The chemical problem at this site was to cover a patch of nonpolar side chains while also satisfying the acidic residues and exposed backbone around it. The target was an SIS domain-containing protein from unclassified Oleiphilus, and the binder was a 65-residue minibinder. All structures and binding changes here were computed from modelled interfaces, and none was measured.

Target sequence: MNDLSPIAKYLCDQIDIASEHITSIASETDHASTLIVDALLNDKKLLVCGLGFANPIAQIISSAFMDQYEFERPGFPAINIGLDSLNSDTSSANMIAKQIQAMGMESDVLVLISIGDEHKSFEEALTTAQEKGIKTLLINGSEDATNYMTDALIKLPTNSISNGLQLAIFACNALIKSVESKLFGAAL

Starting binder: MVSFPSLSPKGRRAYRRIERMWEEIRRRGPRPEQIENVRFLLGRYLRGLLPDDVIDEILDEVLGR

Predicted structure:
Amino acid sequence: MNDLSPIAKYLCDQIDIASEHITSIASETDHASTLIVDALLNDKKLLVCGLGFANPIAQIISSAFMDQYEFERPGFPAINIGLDSLNSDTSSANMIAKQIQAMGMESDVLVLISIGDEHKSFEEALTTAQEKGIKTLLINGSEDATNYMTDALIKLPTNSISNGLQLAIFACNALIKSVESKLFGAAL
Amino acid sequence: MVSFPSLSPKGRRAYRRIERMWEEIRRRGPRPEQIENVRFLLGRYLRGLLPDDVIDEILDEVLGR
């Protein structure tokens, strides 16, 4: 027990943080999955975005929905957004908002993933989505207690980038599996 | 109604794809009310590929109505 390697101790700490928040993450993820289920059953789509370290998480979500995850089923419309602008005057935050304006339709779902302070870059995107009647979901890997006015919020309270990525992957997988279960009865 | 030999080659490929997807989904144990979700999403997958009446006939055949 006291002889755990530094790596084993690090892994234990990540597990402990995930265990501490399981109930809240599960509840928030279940609610978020209802937004997505409702959209998919009404011919709507997902717009999925993460910046920096959150980008791969966004790609996992969009790819898993568009293709398949663990069993053969129809692809669901989920578009990864957040391409860099070739116009030097356009910020990443502004480009995300422009993509939402161009591609988003009422009752679509915007899925934003933030690790650390990246949630601050999403304020324009959230405003644009809300003005268009797009449902908003934020997965927020930050100890910042800001309670965003989104339709769903999954809070992953940690200041650690690595632990935030781990928690975001847990939430991501739980979200995808919950949507599939609500649609088809698949076991989680 | 829709038999496999009467479909075009495109229709036969769509039929086999839907059949495989339904086989996988059925094993997951959807409840009766979830079958409408399955029908909608499989129909959406075929939308634009085949005429709507052909899609309905394929779904009726594969899902057993």

The first mutant carried Val38→Thr in the binder's second helix, where valine rested against target Phe184. Predicted binding was enhanced, and this became the current lead. Threonine kept the Phe184 contact, while binder Gln34 gained packing against target Leu183 and Phe184, and binder Arg28 reached target Ala187. Threonine has nearly the shape of valine, so it may have preserved the fit while letting its neighbours settle differently.

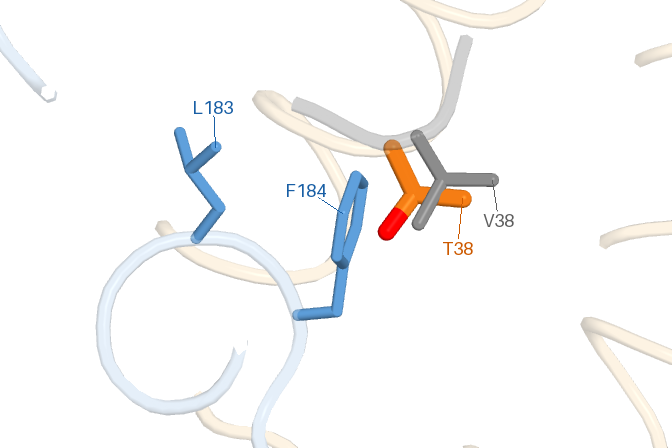
Val38→Thr beside target Leu183 and Phe184, with the old side chain in gray, the new one in orange and target residues in blue. The close-ups each come from a single predicted structure, whose polar contacts are dashed; the text follows the consensus of the predictions, so the two can differ.

Tyr45→Val replaced a ring on the second helix that lay against target Pro74. Modelled engagement of the target waned sharply, and tyrosine stayed. Valine still touched Pro74, but a small branched side chain probably could not match the broad face that an aromatic ring offers a proline.

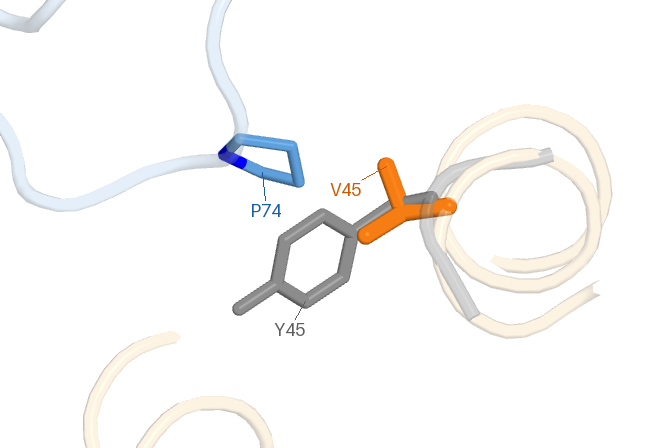
Tyr45→Val with target Pro74.

Arg28→Val altered the first helix, where arginine lay along target Ala186 and Ala187. The predicted outcome was a loss, so the substitution was dropped. Valine touched target Gly185 and Ala186 instead, and binder Tyr45 came away from target Pro74, which suggested that the shorter side chain had shifted how the binder sat.

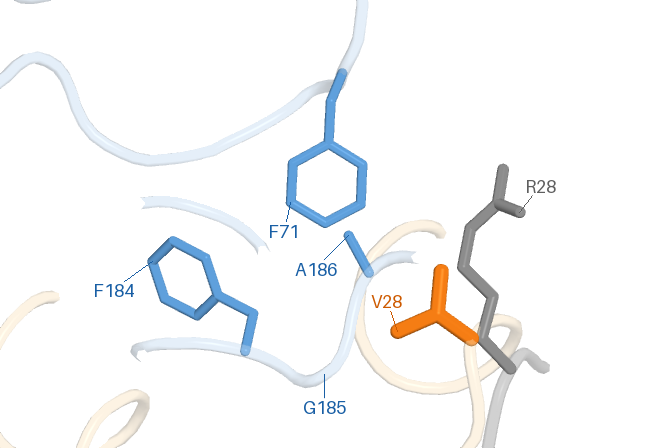
Arg28→Val with target Phe71, Phe184, Gly185 and Ala186, the old binder superimposed on the new pose.

Glu24→Ser shortened a first-helix residue that packed against target Phe71. Its effect was to strengthen computed binding, and it joined Thr38 in the current lead. Serine only grazed Phe71; binder Ile25 gained a contact with target Ala186, and binder Met21 lost one with target Pro74. Removing a negative charge near target Glu72 may have helped, though the contacts alone did not settle the reason.

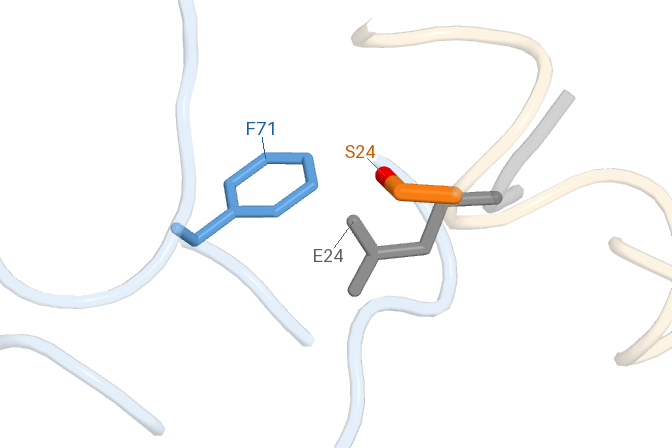
Glu24→Ser with target Phe71.

Gln34→Ala removed a second-helix amide that hydrogen-bonded to the backbone of target Ser181 and leaned on target Leu183 and Phe184. Checked in silico, it looked like a major downgrade and was set aside. Alanine retained only the Phe184 contact. The first helix also rearranged: binder Arg17 lost its hydrogen bonds to target Gln68 and the Arg73 backbone, binder Met21 traded target Phe71 for Pro74, and binder Ser24 met target Glu72, bonding to its backbone. Losing glutamine's hold on the end of the target helix was the likeliest cause.

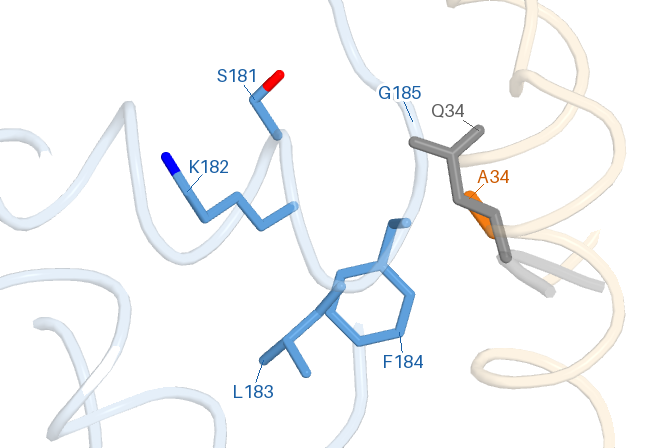
Gln34→Ala with the target stretch from Ser181 to Gly185.

In the current lead, binder Arg28 now hydrogen-bonded to the backbone of target Gly185 and touched target Ala187. Introduced there, Arg28→Gln produced a loss in predicted binding and was not kept. Glutamine hardly reached either residue. It can donate hydrogen bonds, but the position appeared to call for arginine's extra length, its charge or both.

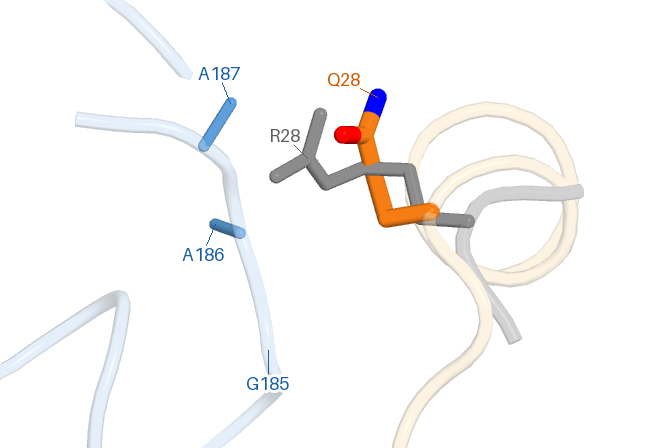
Arg28→Gln with target Gly185, Ala186 and Ala187.

The next mutant had Leu41→Gln in the binder's second helix, where leucine nestled among target Phe76, Leu183, Phe184 and the target's own Leu41. Predicted binding was greatly diminished, and leucine stayed. The mutant could not be placed reliably on the target, so it had no contacts to read. An amide in such nonpolar surroundings would presumably give up water without finding partners to replace it.

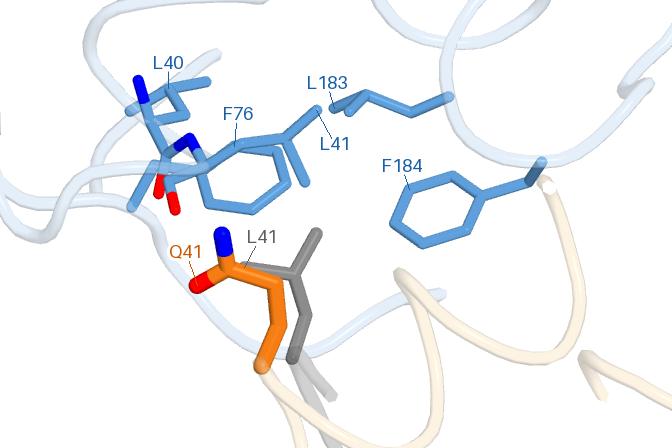
Binder Leu41→Gln, overlaid on the earlier design's pose, with target Leu40, Leu41, Phe76, Leu183 and Phe184.

Tyr45→Val was then tried with Ser24 present, the tyrosine still lying on target Pro74. Computed engagement again fell steeply, and the current lead stood. This time no dependable binding arrangement emerged. The agreement between the two backgrounds supported the idea that the ring itself mattered.

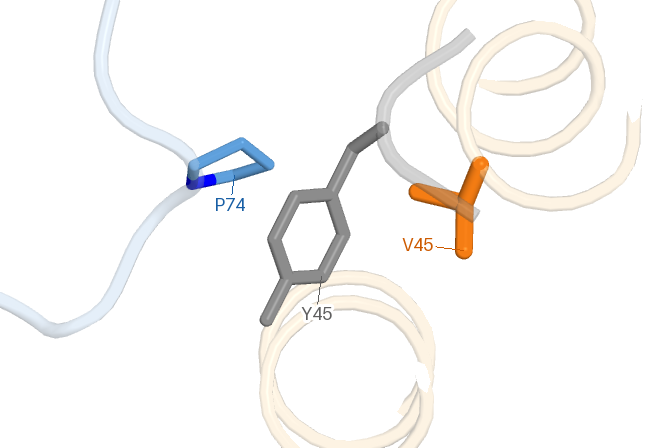
Tyr45→Val in the Ser24 background, with target Pro74.

Binder Leu41→Ile moved the branch point of the side chain that sat among target Leu41, Phe76, Leu183 and Phe184. The outcome for predicted engagement was essentially no change, and leucine was retained. Isoleucine exchanged target Leu183 for Pro74 and kept the other contacts. Set beside the glutamine result, this suggested that nonpolar character mattered more than exact shape. The first helix rearranged just as it had with Gln34→Ala, so that rearrangement alone probably did not explain the alanine mutant's loss.

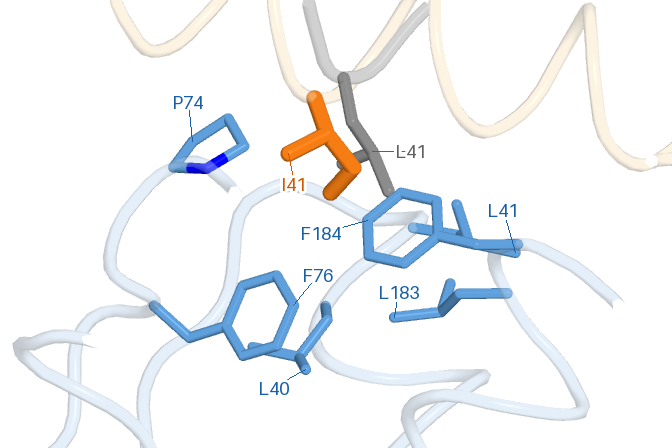
Binder Leu41→Ile with target Leu40, Leu41, Pro74, Phe76, Leu183 and Phe184.

Pro5→Glu changed a binder loop residue that had no lasting contact with the target. It left modelled binding about as it was and was not adopted. Glutamate made no regular contact either, so its charge was probably too remote to matter.

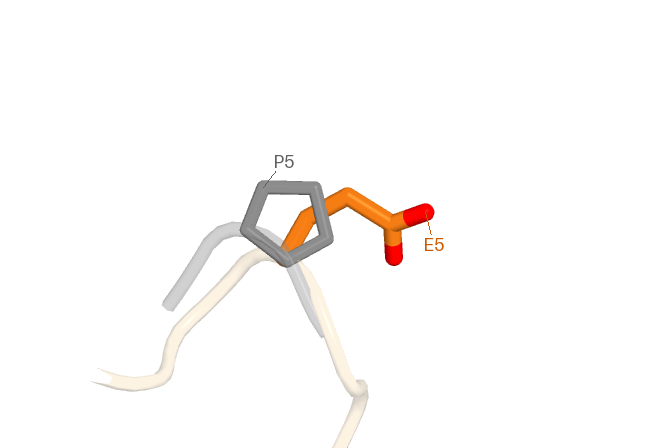
Pro5→Glu, with no target residue near enough to draw.

Arg28→Glu reversed the charge of the residue that bonded to the target Gly185 backbone and touched target Ala187. In silico it looked like a severe downgrade, and arginine stayed. No trustworthy pose was found. The target's last helix ends here, and the carboxyl end of a helix exposes carbonyl oxygens that favor a positive partner. Repulsion would explain why glutamate fared worse than the similarly sized, neutral glutamine.

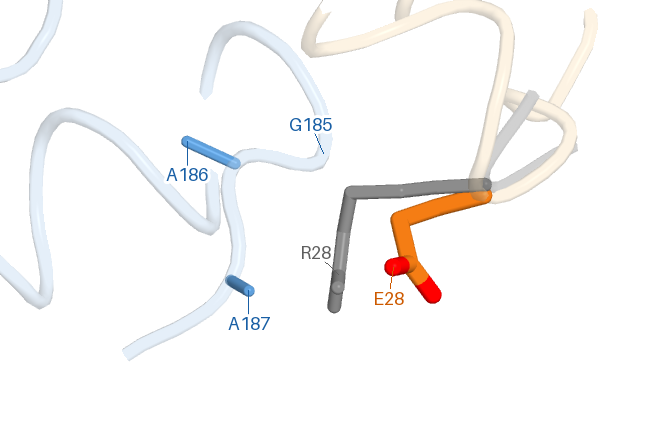
Arg28→Glu with target Gly185, Ala186 and Ala187.

Gln34→Glu put an acid in place of the amide that bonded to the target Ser181 backbone and lay against target Leu183 and Phe184. It produced a large loss in predicted binding and was discarded. The mutant's position on the target was left uncertain. Glutamate has almost the shape of glutamine but, when charged, cannot donate a hydrogen bond to a carbonyl. Together with the alanine result, this pointed to a need for a donor.

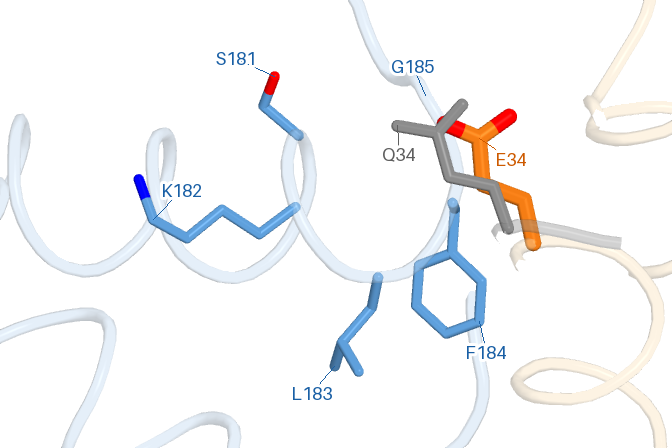
Gln34→Glu with the target stretch from Ser181 to Gly185.

Another mutant revisited Arg28→Val, now alongside Ser24, with arginine bonded to the target Gly185 backbone and touching target Ala187. Predicted binding was diminished, as before, and the current lead held. Valine packed against target Gly185 and Ala186 without the hydrogen bond, and binder Arg17, Met21 and Ser24 shifted as they had with Leu41→Ile. Nonpolar contact apparently could not replace what arginine supplied.

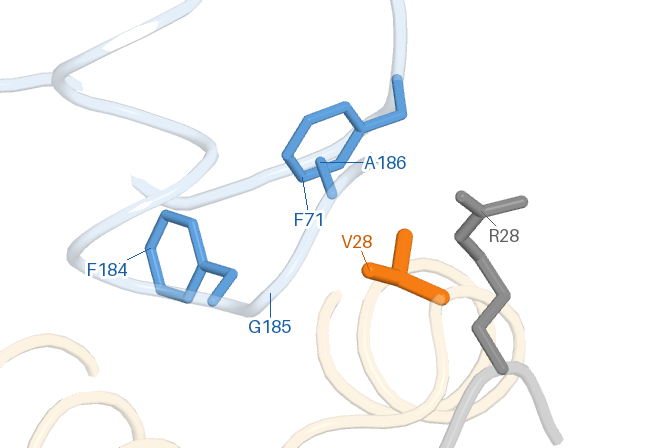
Arg28→Val with target Phe71, Phe184, Gly185 and Ala186, the old binder laid over the new pose.

Leu42→Trp enlarged a second-helix residue that touched target Pro74. Modelled engagement intensified, and Trp42 was carried forward with Ser24 and Thr38. Tryptophan lay against both target Arg73 and Pro74. Binder Met21 also gained a contact with target Glu72, binder Tyr45 reached target Gly75, and binder Gln34 added a hydrogen bond to the target Lys182 backbone. The wide indole ring probably covered this target loop more fully and helped seat the surrounding residues.

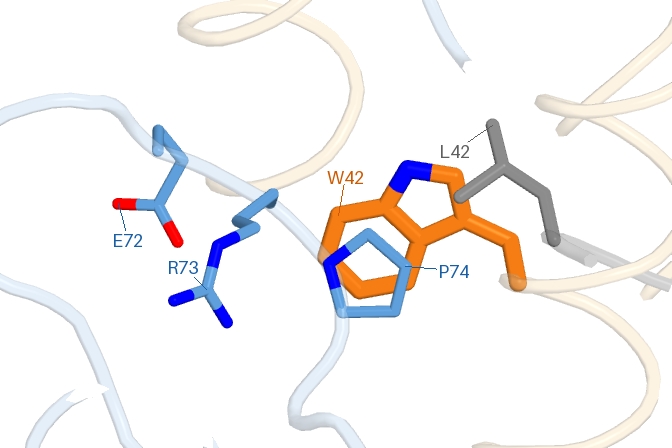
Leu42→Trp with target Glu72, Arg73 and Pro74.

Leu49→Phe placed a ring at a binder loop position with no consistent target contact. The predicted outcome was no appreciable change, and leucine stayed. Phenylalanine found no steady partner either, so the added surface presumably had nothing on the target to cover.

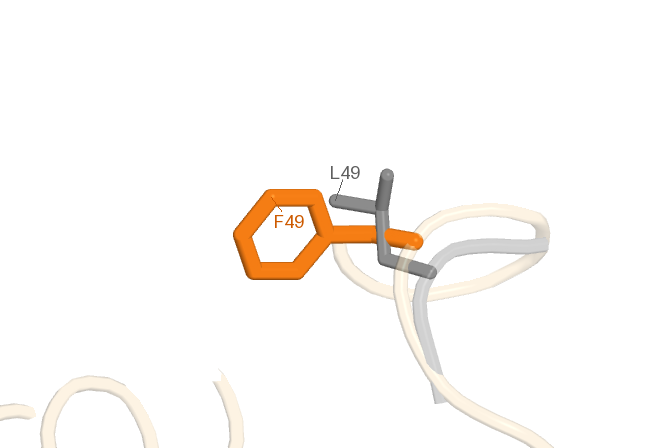
Leu49→Phe, with no target residue close enough to show.

Trp42→Gln exchanged the ring lying on target Arg73 and Pro74 for a polar amide. It weakened computed binding greatly, and tryptophan was kept. Glutamine touched only Pro74. Binder Arg17 and Arg20 stopped packing against target Glu72, and binder Arg28 lost its bond to the target Gly185 backbone. The order of tryptophan, then leucine, then glutamine was consistent with a position that rewarded nonpolar surface area.

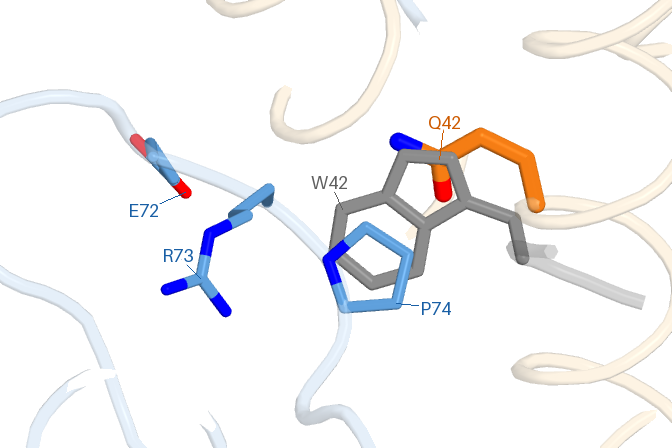
Trp42→Gln with target Glu72, Arg73 and Pro74.

Ile18→Val trimmed a first-helix residue that made no sustained contact with the target. Checked in silico, it looked like a wash, and isoleucine remained. Valine also stayed out of the interface, and the helix seemed to tolerate the smaller side chain.

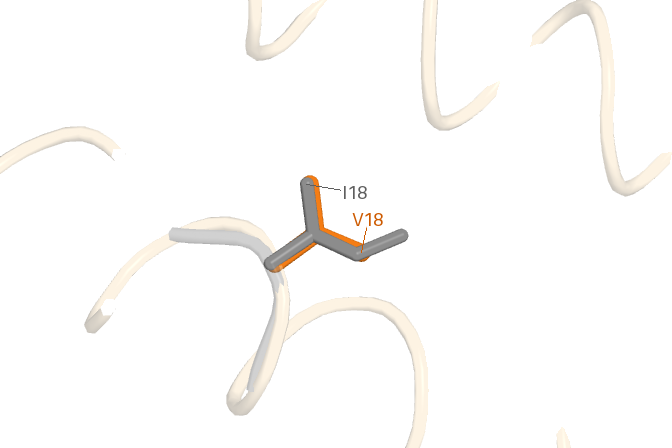
Ile18→Val, with no target residue within drawing range.

Pro5→Asp returned to the binder loop proline, which still lacked any stable target contact. Introduced into the current lead, it produced no net change in predicted binding and was not carried forward. Like glutamate before it, aspartate formed no lasting contact, probably because this loop lay away from the site.

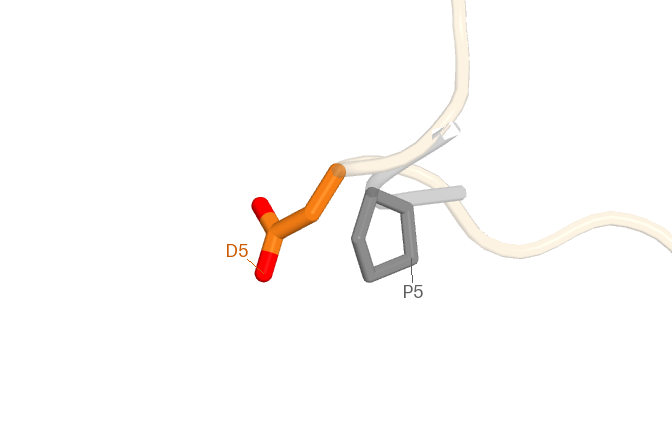
Pro5→Asp, with no target residue near enough to appear.

The best design overall combined Glu24→Ser, Val38→Thr and Leu42→Trp. Its predicted binding was far better than that of the starting binder, and its interface was modelled with confidence.

Final binder: MVSFPSLSPKGRRAYRRIERMWESIRRRGPRPEQIENTRFLWGRYLRGLLPDDVIDEILDEVLGR

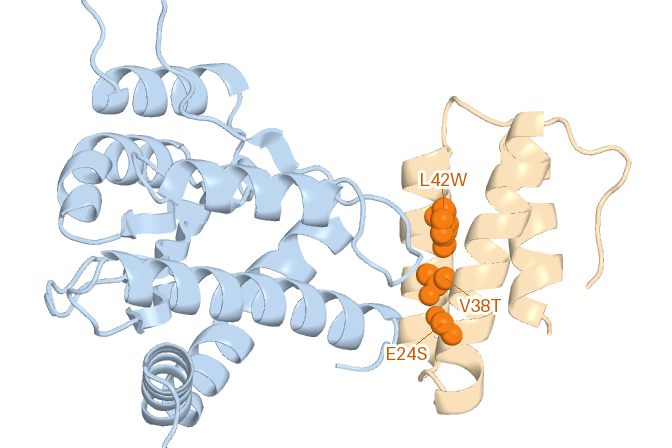
The whole final complex, with the target in pale blue, the binder in pale orange and the side chains changed by Glu24→Ser, Val38→Thr and Leu42→Trp as orange spheres.

Taken together, the predictions favored a nonpolar centre on the binder's second helix. Position 41 needed an aliphatic side chain, leucine or isoleucine, against the patch around target Phe184. Positions 42 and 45 did best with aromatic rings, tryptophan and tyrosine, over the target loop around Pro74. At the end of the target helix, the predictions favored hydrogen-bond donors long enough to reach backbone: glutamine at binder position 34 and arginine at 28. Serine was preferred to glutamate at binder position 24, and threonine to valine at 38.

In the final model, binder Arg17 and Arg20 also formed salt bridges with target Glu72, as did binder Arg44 with target Asp43, although no mutant tested them. The choices to avoid, by these predictions, were acids at binder positions 28 and 34, shorter side chains at 28, 34 and 45, and glutamine at 41 or 42. The substitutions tried away from the interface, at binder positions 5, 18 and 49, made little computed difference.